# An antibody Fv against a surfactin synthase carrier domain

A serine at the start of a helix marks this site: it is where the carrier domain of Bacillus subtilis surfactin synthase subunit 2 normally bears its phosphopantetheine arm. The binder is an antibody Fv. Every structure and outcome here is computed, with no affinity measurement behind it.

Target: APETALEESLCRIWQKTLGIEAIGIDDNFFDLGGHSLKGMMLIANIQAELEKSVPLKALFEQPTVRQLAAYMEASA

Starting Fv: VH: EVQLVQSGAEVKKPGESLKISCQAFGYTYDNYVVEWIRQMPGQGLEWIGLILFGNSLPNYNENFKGQATLSADKSSSTAYLQWSSLKASDTAMYFCARTDVEDDDDEYGYYWGQGTMVTVSS VL: DVVMTQTPLSLPVTPGEPASISCTSGQSLTYRNGNALLHWYLQKPGQSPKLLIYKVSNRASGVPDRFSGSGSGTDFTLKISRVEAEDVGVYFCSQLLLLPQTFGQGTKLEIK

Backbone model:
């Protein structure tokens, strides 16, 4: 379950990008059907909805909502 | 069926810049990427990068970051590869390729352009 | 970067006989609920590469059924059940699960 507002937002964006209804904050993007092209869409959706720029490499290295949220907080 | 038409062959001198176009025909879907790949004479394939066409979001191979610049013009359905300060070792066939972001098990759009030969010599 | 290794690099074949090309990735391309973008291309002499097999085992439009792909994890195979003269060219595998996209070195298929 998401623990922060950022984690809640990322969960919604993950669900939208992957076309899935349920996601845990520790679920791996690639286990949920992700790949580099859907990752590009995820980054674009994060930019559009949250006005935050996230390099795609960060997703590859931090592939869960919890991990990516922590990355984004540390880079703010 | 999608056709990708690239701009014509170029002969360049070291230090000059390059701009190659890749125009798509016969396709109207929104979510696709255009990739750029080069092939040196008699060699394998090198990935340069890709651009997510709808929002012009690029991703580059680190080996070419700072040299290659990718852009897209939605109104003309054209992607561009720009290359600064060419070297003789940049002599290669440059291809664009296009693929849809959405998965479709019945049909998968992955198309290559005809290639643009770039020769860099003194 | 995910290293893709093809074997053999040179493949002389008698027409009518089968051929098999191996592609090995440096890390697993198989995930629980996802398929890798593991593709095979054929580059005929003087032409650009063309998609042959996508997502491991799916034939692209217009590709004859003598071509088949299989594999999982780190090991993938392209098979041609009966080689024809028009099959001459260089075969490449690639992965697009992670960026940068990476390609095998190519397998040159020739008629002997």
């Amino acid at each position: 379950a998401p623990e922060t507002a950022l984690e809640e937002s990322l969960c919604r964006i993950w669900q939208k990008t992957l076309g899935i209804e349920a996601i845990g904050i520790d679920d791996n993007f690639f286990d949920l059907g992700g790949h580099s092209l859907k990752g590009m869409m995820l980054i674009a959706n994060i930019q559009a909805e949250l006005e935050k720029s996230v390099p795609l490499k960060a997703l590859f290295e931090q592939p869960t909502v919890r991990q990516l949220a922590a990355y984004m907080e540390a880079s703010a | 069926e999608v056709q990708l038409v690239q701009s014509g062959a170029e002969v360049k001198k070291p230090g000059e810049s390059l701009k190659i176009s890749c125009q798509a025909f016969g396709y109207t879907y929104d979510n696709y990427v255009v990739e750029w790949i080069r092939q040196m004479p008699g060699q394998g394939l090198e990935w340069i990068g890709l651009i997510l066409f709808g929002n012009s979001l690029p991703n580059y191979n680190e080996n070419f970051k700072g040299q290659a610049t990718l852009s897209a013009d939605k109104s003309s359905s054209t992607a561009y590869l720009q290359w600064s300060s060419l070297k003789a070792s940049d002599t290669a066939m440059y291809f664009c390729a296009r693929t849809d972001v959405e998965d479709d098990d019945d049909e998968y759009g992955y198309y290559w352009g005809q290639g643009t030969m770039v020769t860099v010599s003194s | 970067d995910v290293v893709m290794t093809q074997t053999p690099l040179s493949l002389p074949v008698t027409p009518g006989e089968p051929a098999s090309i191996s592609c090995t990735s440096g890390q697993s391309l198989t995930y629980r609920n996802g398929n890798a973008l593991l593709h095979w291309y054929l580059q005929k002499p003087g032409q650009s590469p063309k998609l042959l097999i996508y997502k491991v085992s799916n034939r692209a439009s217009g590709v004859p059924d003598r071509f088949s792909g299989s594999g999982s994890g780190t090991d993938f195979t392209l098979k041609i059940s009966r080689v024809e003269a028009e099959d001459v060219g260089v075969y490449f595998c690639s992965q697009l699960l992670l960026l940068p996209q990476t390609f095998g070195q190519g397998t040159k298929l020739e008629i002997k």

Binder residues carry H: or L: for the heavy or light chain, numbered sequentially rather than by an antibody scheme. Target residues, such as that serine, S36, have no prefix. Each mutant is made from the running best and compared with it.

## CDR-H2 and the light-chain loops

What does H:N55H + L:R32K do to the starting design? The pair is predicted to strengthen binding and becomes the running best. In CDR-H2, the asparagine only grazes A44, whereas histidine rests against M41 and A44, plausibly covering more of this nonpolar helix face. In CDR-L1, arginine lies against D31, while lysine just brushes F30 and D31. The histidine looks the likelier contributor, but neither edit is tested alone.

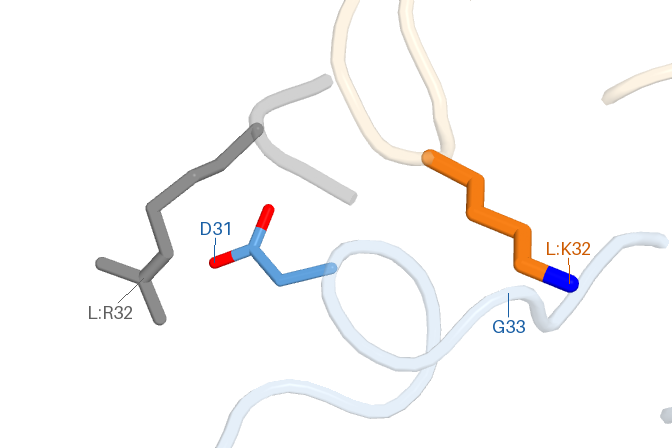
L:R32K beside target D31 and G33, with the old binder laid onto the new pose, the old side chain gray, the new one orange and target residues blue. Dashes in these pictures mark polar contacts in a single prediction; the discussion ignores those that don't recur across predictions.

How does L:L96G fare in CDR-L3? It is expected to reduce affinity and is dropped. Glycine keeps the backbone hydrogen bond to S36 but gives up the leucine's contact with target L37, probably leaving that hydrophobic side chain less covered. Elsewhere, H:D103 loses its hydrogen bond to H35 and its salt bridge with K38.

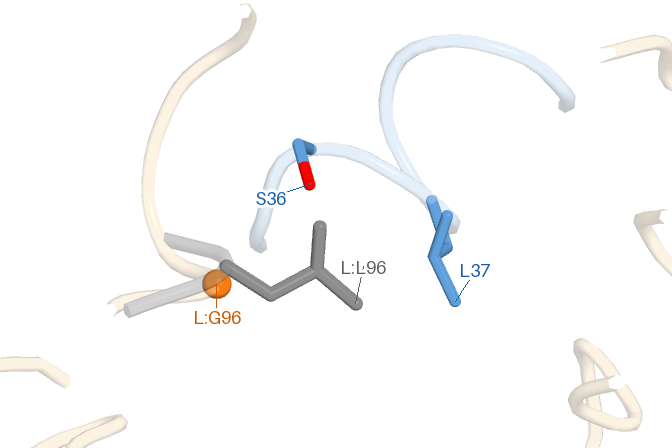
L:L96G with target S36 and L37.

What comes of H:L57H in CDR-H2? Binding is predicted to weaken greatly, so the leucine stays. It lies against M40 and A44, and a more polar ring may suit that greasy surface poorly. The mutant cannot be placed reliably on the target, so its own contacts offer no check on this idea.

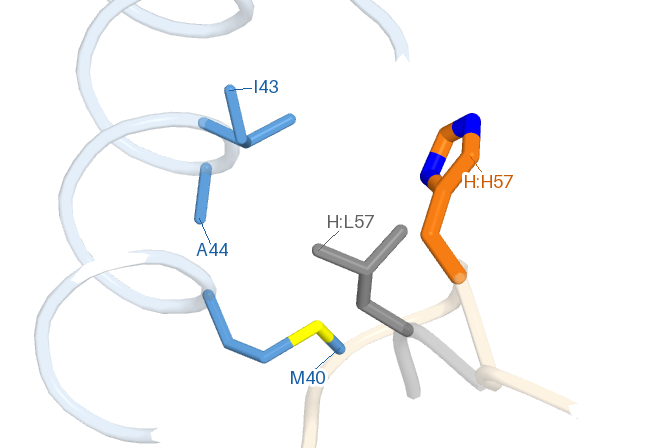
H:L57H laid onto the earlier design's pose, near target M40, I43 and A44.

And H:H55N + L:N35K? This combination is computed to be unfavorable and is set aside. Restoring asparagine trades the histidine's contact with M41 and A44 for a faint touch on A44, and H:D103 loses its hydrogen bond to H35. Neither asparagine nor lysine at L:35, in CDR-L1, holds a steady contact. The result fits a useful role for H:H55, though the lysine could share the blame.

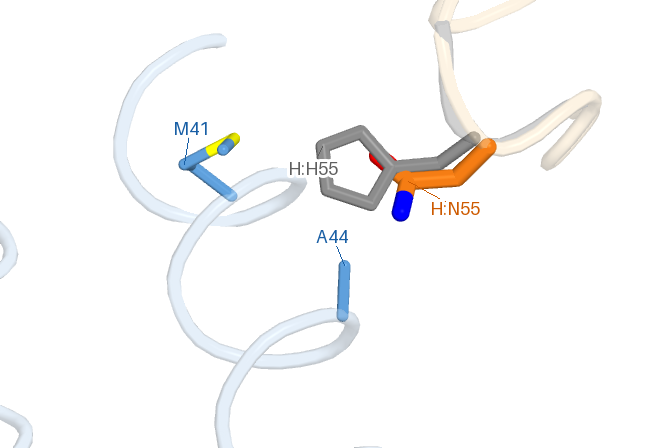
H:H55N with target M41 and A44.

## Around F60 and M41

What happens with H:E102M + L:L98H? Together they are expected to reduce affinity, and neither is kept. In CDR-L3, leucine nestles against the rings of F30 and F60, while histidine only skims S36 and F60. In CDR-H3, methionine loses the glutamate's light touch on K38. H:V101 also leaves M41, and H:D103 parts from H35 and K38. Poorer hydrophobic cover is a reasonable explanation, but the edits cannot be separated.

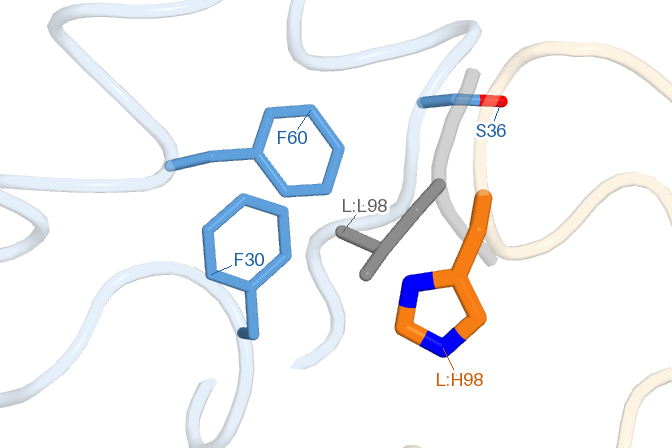
L:L98H with target F30, S36 and F60.

Where does H:N31M, in CDR-H1, leave the design? Its predicted binding is weaker, so asparagine remains. Either side chain meets M41, and the more hydrophobic one gains no new partner. H:D103 again loses its links to H35 and K38, but the contacts at the edited position do not explain the decline.

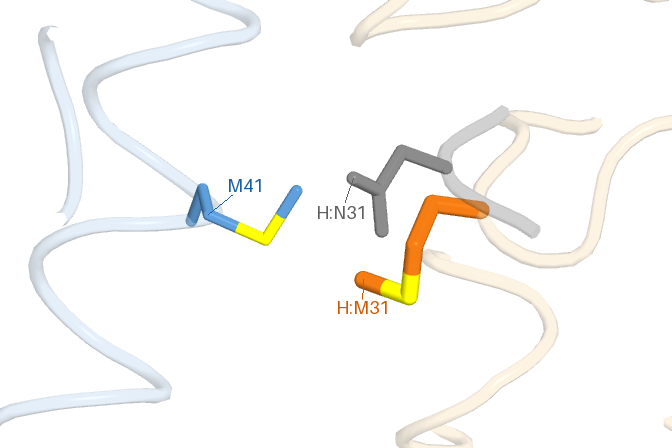
H:N31M beside target M41.

## The light chain along F30 to L37

What is the effect of L:L37M in CDR-L1? It is expected to enhance affinity, and this mutant becomes the running best. Leucine and methionine both lie against H35, and the flexible, unbranched methionine may fit the ring more comfortably. H:D103 loses its hydrogen bond to H35 and salt bridge with K38 here too, which suggests that their loss alone does not account for the earlier setbacks.

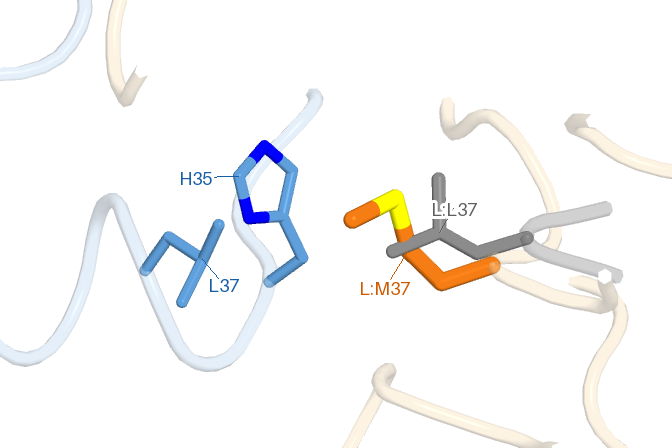
L:L37M with target H35 and L37.

How about L:G34N in the same loop? Predicted binding is essentially unchanged, and the edit is not adopted. Glycine has no steady contact, whereas asparagine hydrogen-bonds to the backbone of target F30 and G34 and leans on G33. H:D103 regains its bond to H35, but L:N33 loses its own to the D31 backbone. New hydrogen bonds may do little more than replace those made with water.

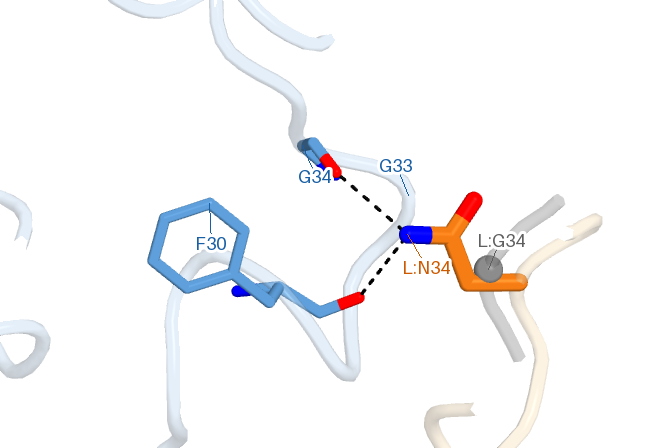
L:G34N with target F30, G33 and G34.

What does L:L96A bring to CDR-L3? The edit is computed to be unfavorable, and leucine is retained. Like glycine, alanine preserves the backbone hydrogen bond to S36 but fails to reach target L37. With both small residues falling short, the position appears to need enough nonpolar bulk to meet that leucine.

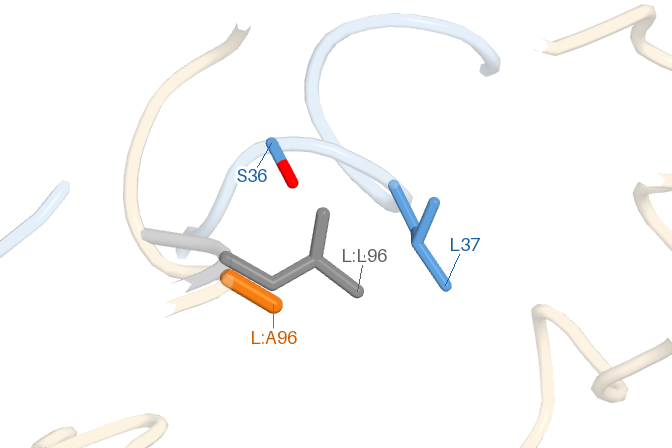
L:L96A with target S36 and L37.

How does L:N33Y + L:L98M compare? Expected affinity stays about level, so the running best stands. In CDR-L1, tyrosine lies against D31 and bonds to its backbone through its own main chain, taking over from the asparagine's hydrogen bond. In CDR-L3, methionine keeps F60 but lets go of F30. Both edits may be harmless, or a gain may offset a loss.

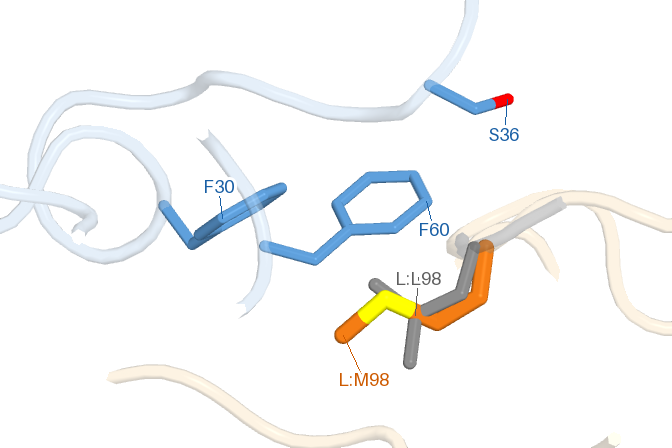
L:L98M with target F30, S36 and F60.

## CDR-H2 and CDR-L3

What follows from H:L50Y in CDR-H2? It is predicted to weaken binding sharply and is discarded. Leucine contacts M40, and tyrosine keeps that contact, reaches target L37 and hydrogen-bonds to the S36 backbone. However, H:L57 comes off M40, H:V101 comes off L37, and L:N33 loses its bond to D31. The large ring seems to gain its contacts by crowding a closely fitted core.

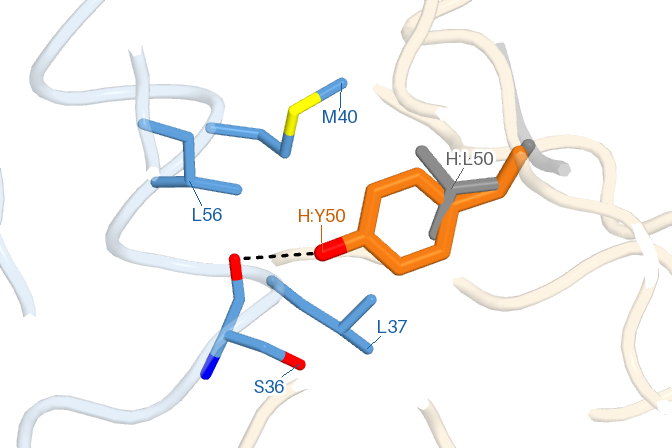
H:L50Y among target S36, L37, M40 and L56.

And H:G54H, further along that loop? This edit is computed to be favorable and is carried forward into a new running best. Neither glycine nor histidine makes steady contact with the target, so the contacts leave the gain unexplained. An effect on the shape of CDR-H2, which presents H:L52, H:H55 and H:L57 to the helix, is one possibility.

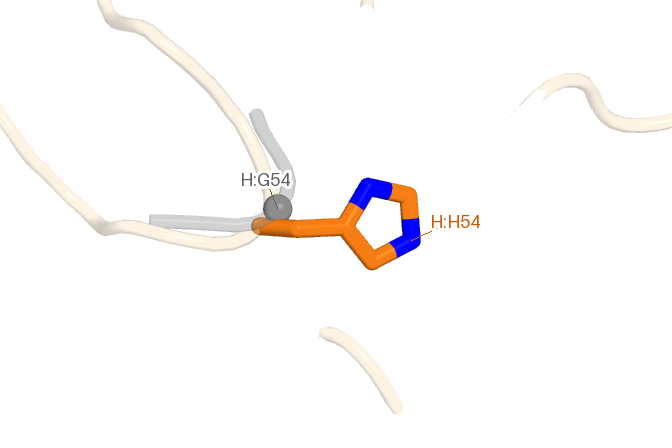
H:G54H, with no target residue close enough to be drawn.

What does L:L99K do in CDR-L3? A large drop in affinity is expected, and the edit is rejected. Leucine sits against S36, L56 and F60, a mostly nonpolar patch, while the lysine mutant yields no trustworthy bound arrangement. The likely cost is burying a charge where none of those neighbors can balance it.

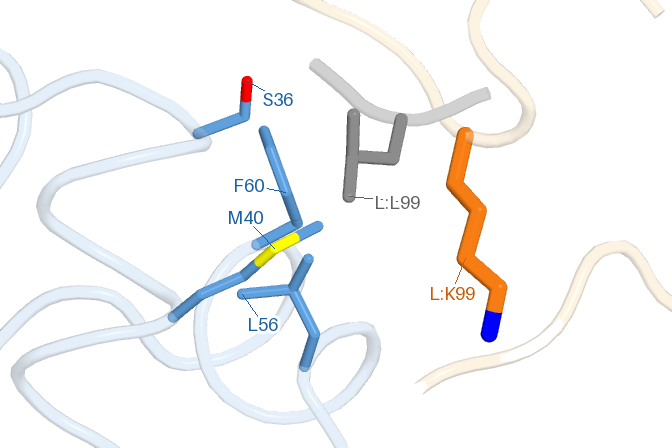
L:L99K with target S36, M40, L56 and F60.

## CDR-H3 and its neighbors

How does the design respond to H:D103S in CDR-H3? The computed effect is about neutral, and aspartate stays. By now the aspartate simply rests against H35, and serine makes no lasting contact. Along with the earlier mutants, this suggests that H:D103 contributes little.

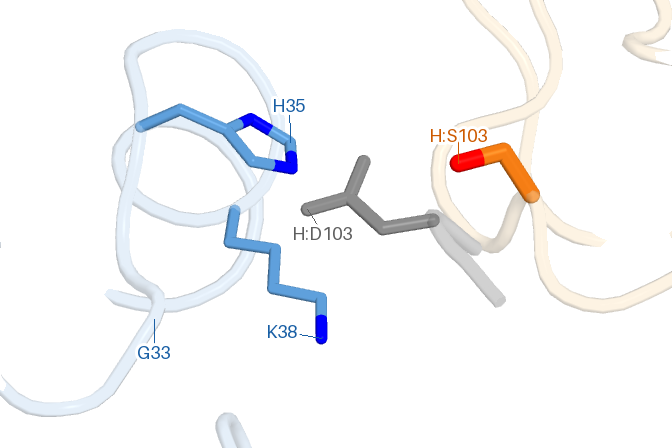
H:D103S with target G33, H35 and K38.

What about H:V33I in CDR-H1? Binding is predicted to weaken, so valine is kept. Both residues touch target L37, and the contacts show no clear cause. Isoleucine's extra carbon may be too much in a space already shared with H:T99, H:V101 and L:L96.

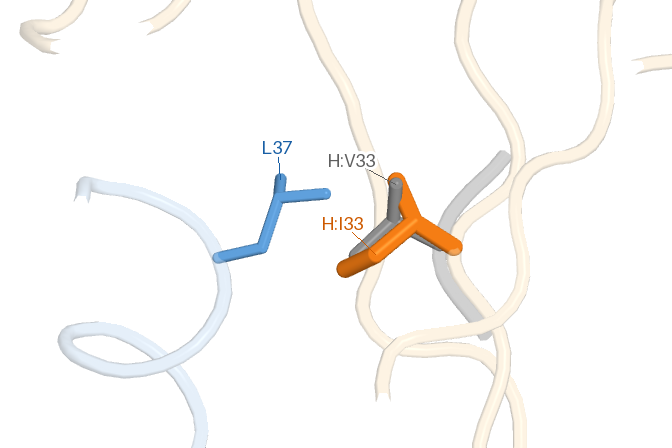
H:V33I against target L37.

What is the result of H:T99P at the base of CDR-H3? Expected affinity hardly moves, and the running best is unchanged. Proline meets target L37 as threonine does. H:V101 gains a backbone hydrogen bond to H35 while H:H55 slips off M41, changes that may cancel. A compact side chain seems sufficient here, with or without a hydroxyl.

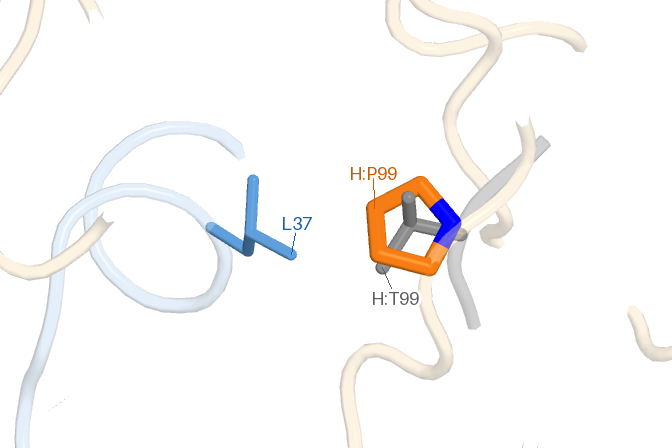
H:T99P against target L37.

How does H:V101E + L:Y31K fare? The pair is computed to be strongly unfavorable and is not kept. In CDR-H3, valine fits against target L37, K38 and M41, whereas glutamate only grazes H35 and K38, and the neighboring H:E102 loses its salt bridge with K38. In CDR-L1, lysine retains the tyrosine's contact with F30 but not with D31. Neither new charge forms a salt bridge, and lost packing probably matters, though each edit's share is unknown.

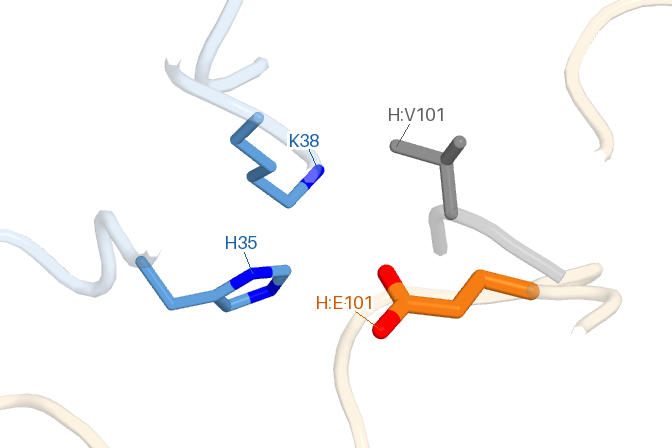
H:V101E near target H35 and K38, with the old binder laid onto the new pose.

## The complete interface

The best design overall carries H:G54H + H:N55H + L:R32K + L:L37M. It is predicted to bind far more strongly than the starting Fv, and its interface is modelled with confidence.

Final Fv: VH: EVQLVQSGAEVKKPGESLKISCQAFGYTYDNYVVEWIRQMPGQGLEWIGLILFHHSLPNYNENFKGQATLSADKSSSTAYLQWSSLKASDTAMYFCARTDVEDDDDEYGYYWGQGTMVTVSS VL: DVVMTQTPLSLPVTPGEPASISCTSGQSLTYKNGNAMLHWYLQKPGQSPKLLIYKVSNRASGVPDRFSGSGSGTDFTLKISRVEAEDVGVYFCSQLLLLPQTFGQGTKLEIK

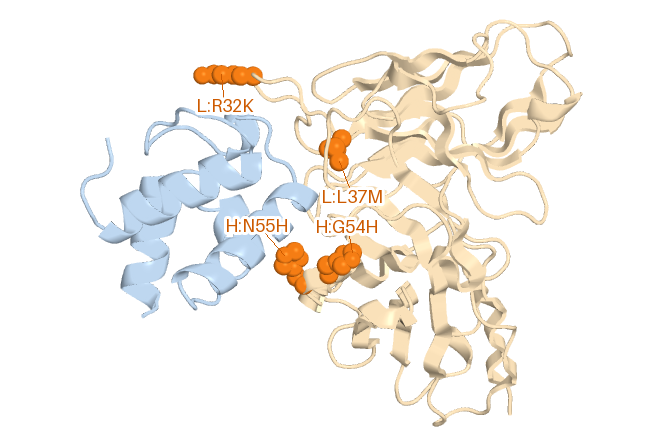
The final complex, with the target pale blue, the binder pale orange and side chains that differ from the start shown as orange spheres.

The predictions favor a snug, nonpolar cover for the helix that begins at S36. Target L37 is best met by leucine at L:96, valine at H:33 and a compact residue at H:99, with H:V101 spanning across to M41. Around M40, I43 and A44, leucines at H:50 and H:57 are preferred, alongside the untested H:L52. On the aromatic side, L:L99 covers L56 and F60, while L:L98 covers F30 and F60 and may tolerate methionine. The backbones of L:L96 and L:L97 hold S36 through hydrogen bonds.

Around that core, the predictions favor methionine at L:37 against H35, asparagine over methionine at H:31, and histidine at H:54 for reasons the contacts do not reveal. Histidine at H:55 also looks useful, though it is never isolated. L:Y31 and L:K32 lie along D31, and H:E102 pairs with K38, but their individual worth is unsettled.

The changes to avoid, by these predictions, are shrinking L:L96, enlarging H:L50 or H:V33, and putting polar or charged side chains in place of the core leucines, or probably H:V101. Extra hydrogen bonds bring no computed benefit in themselves, and are a poor trade when they disturb the hydrophobic fit.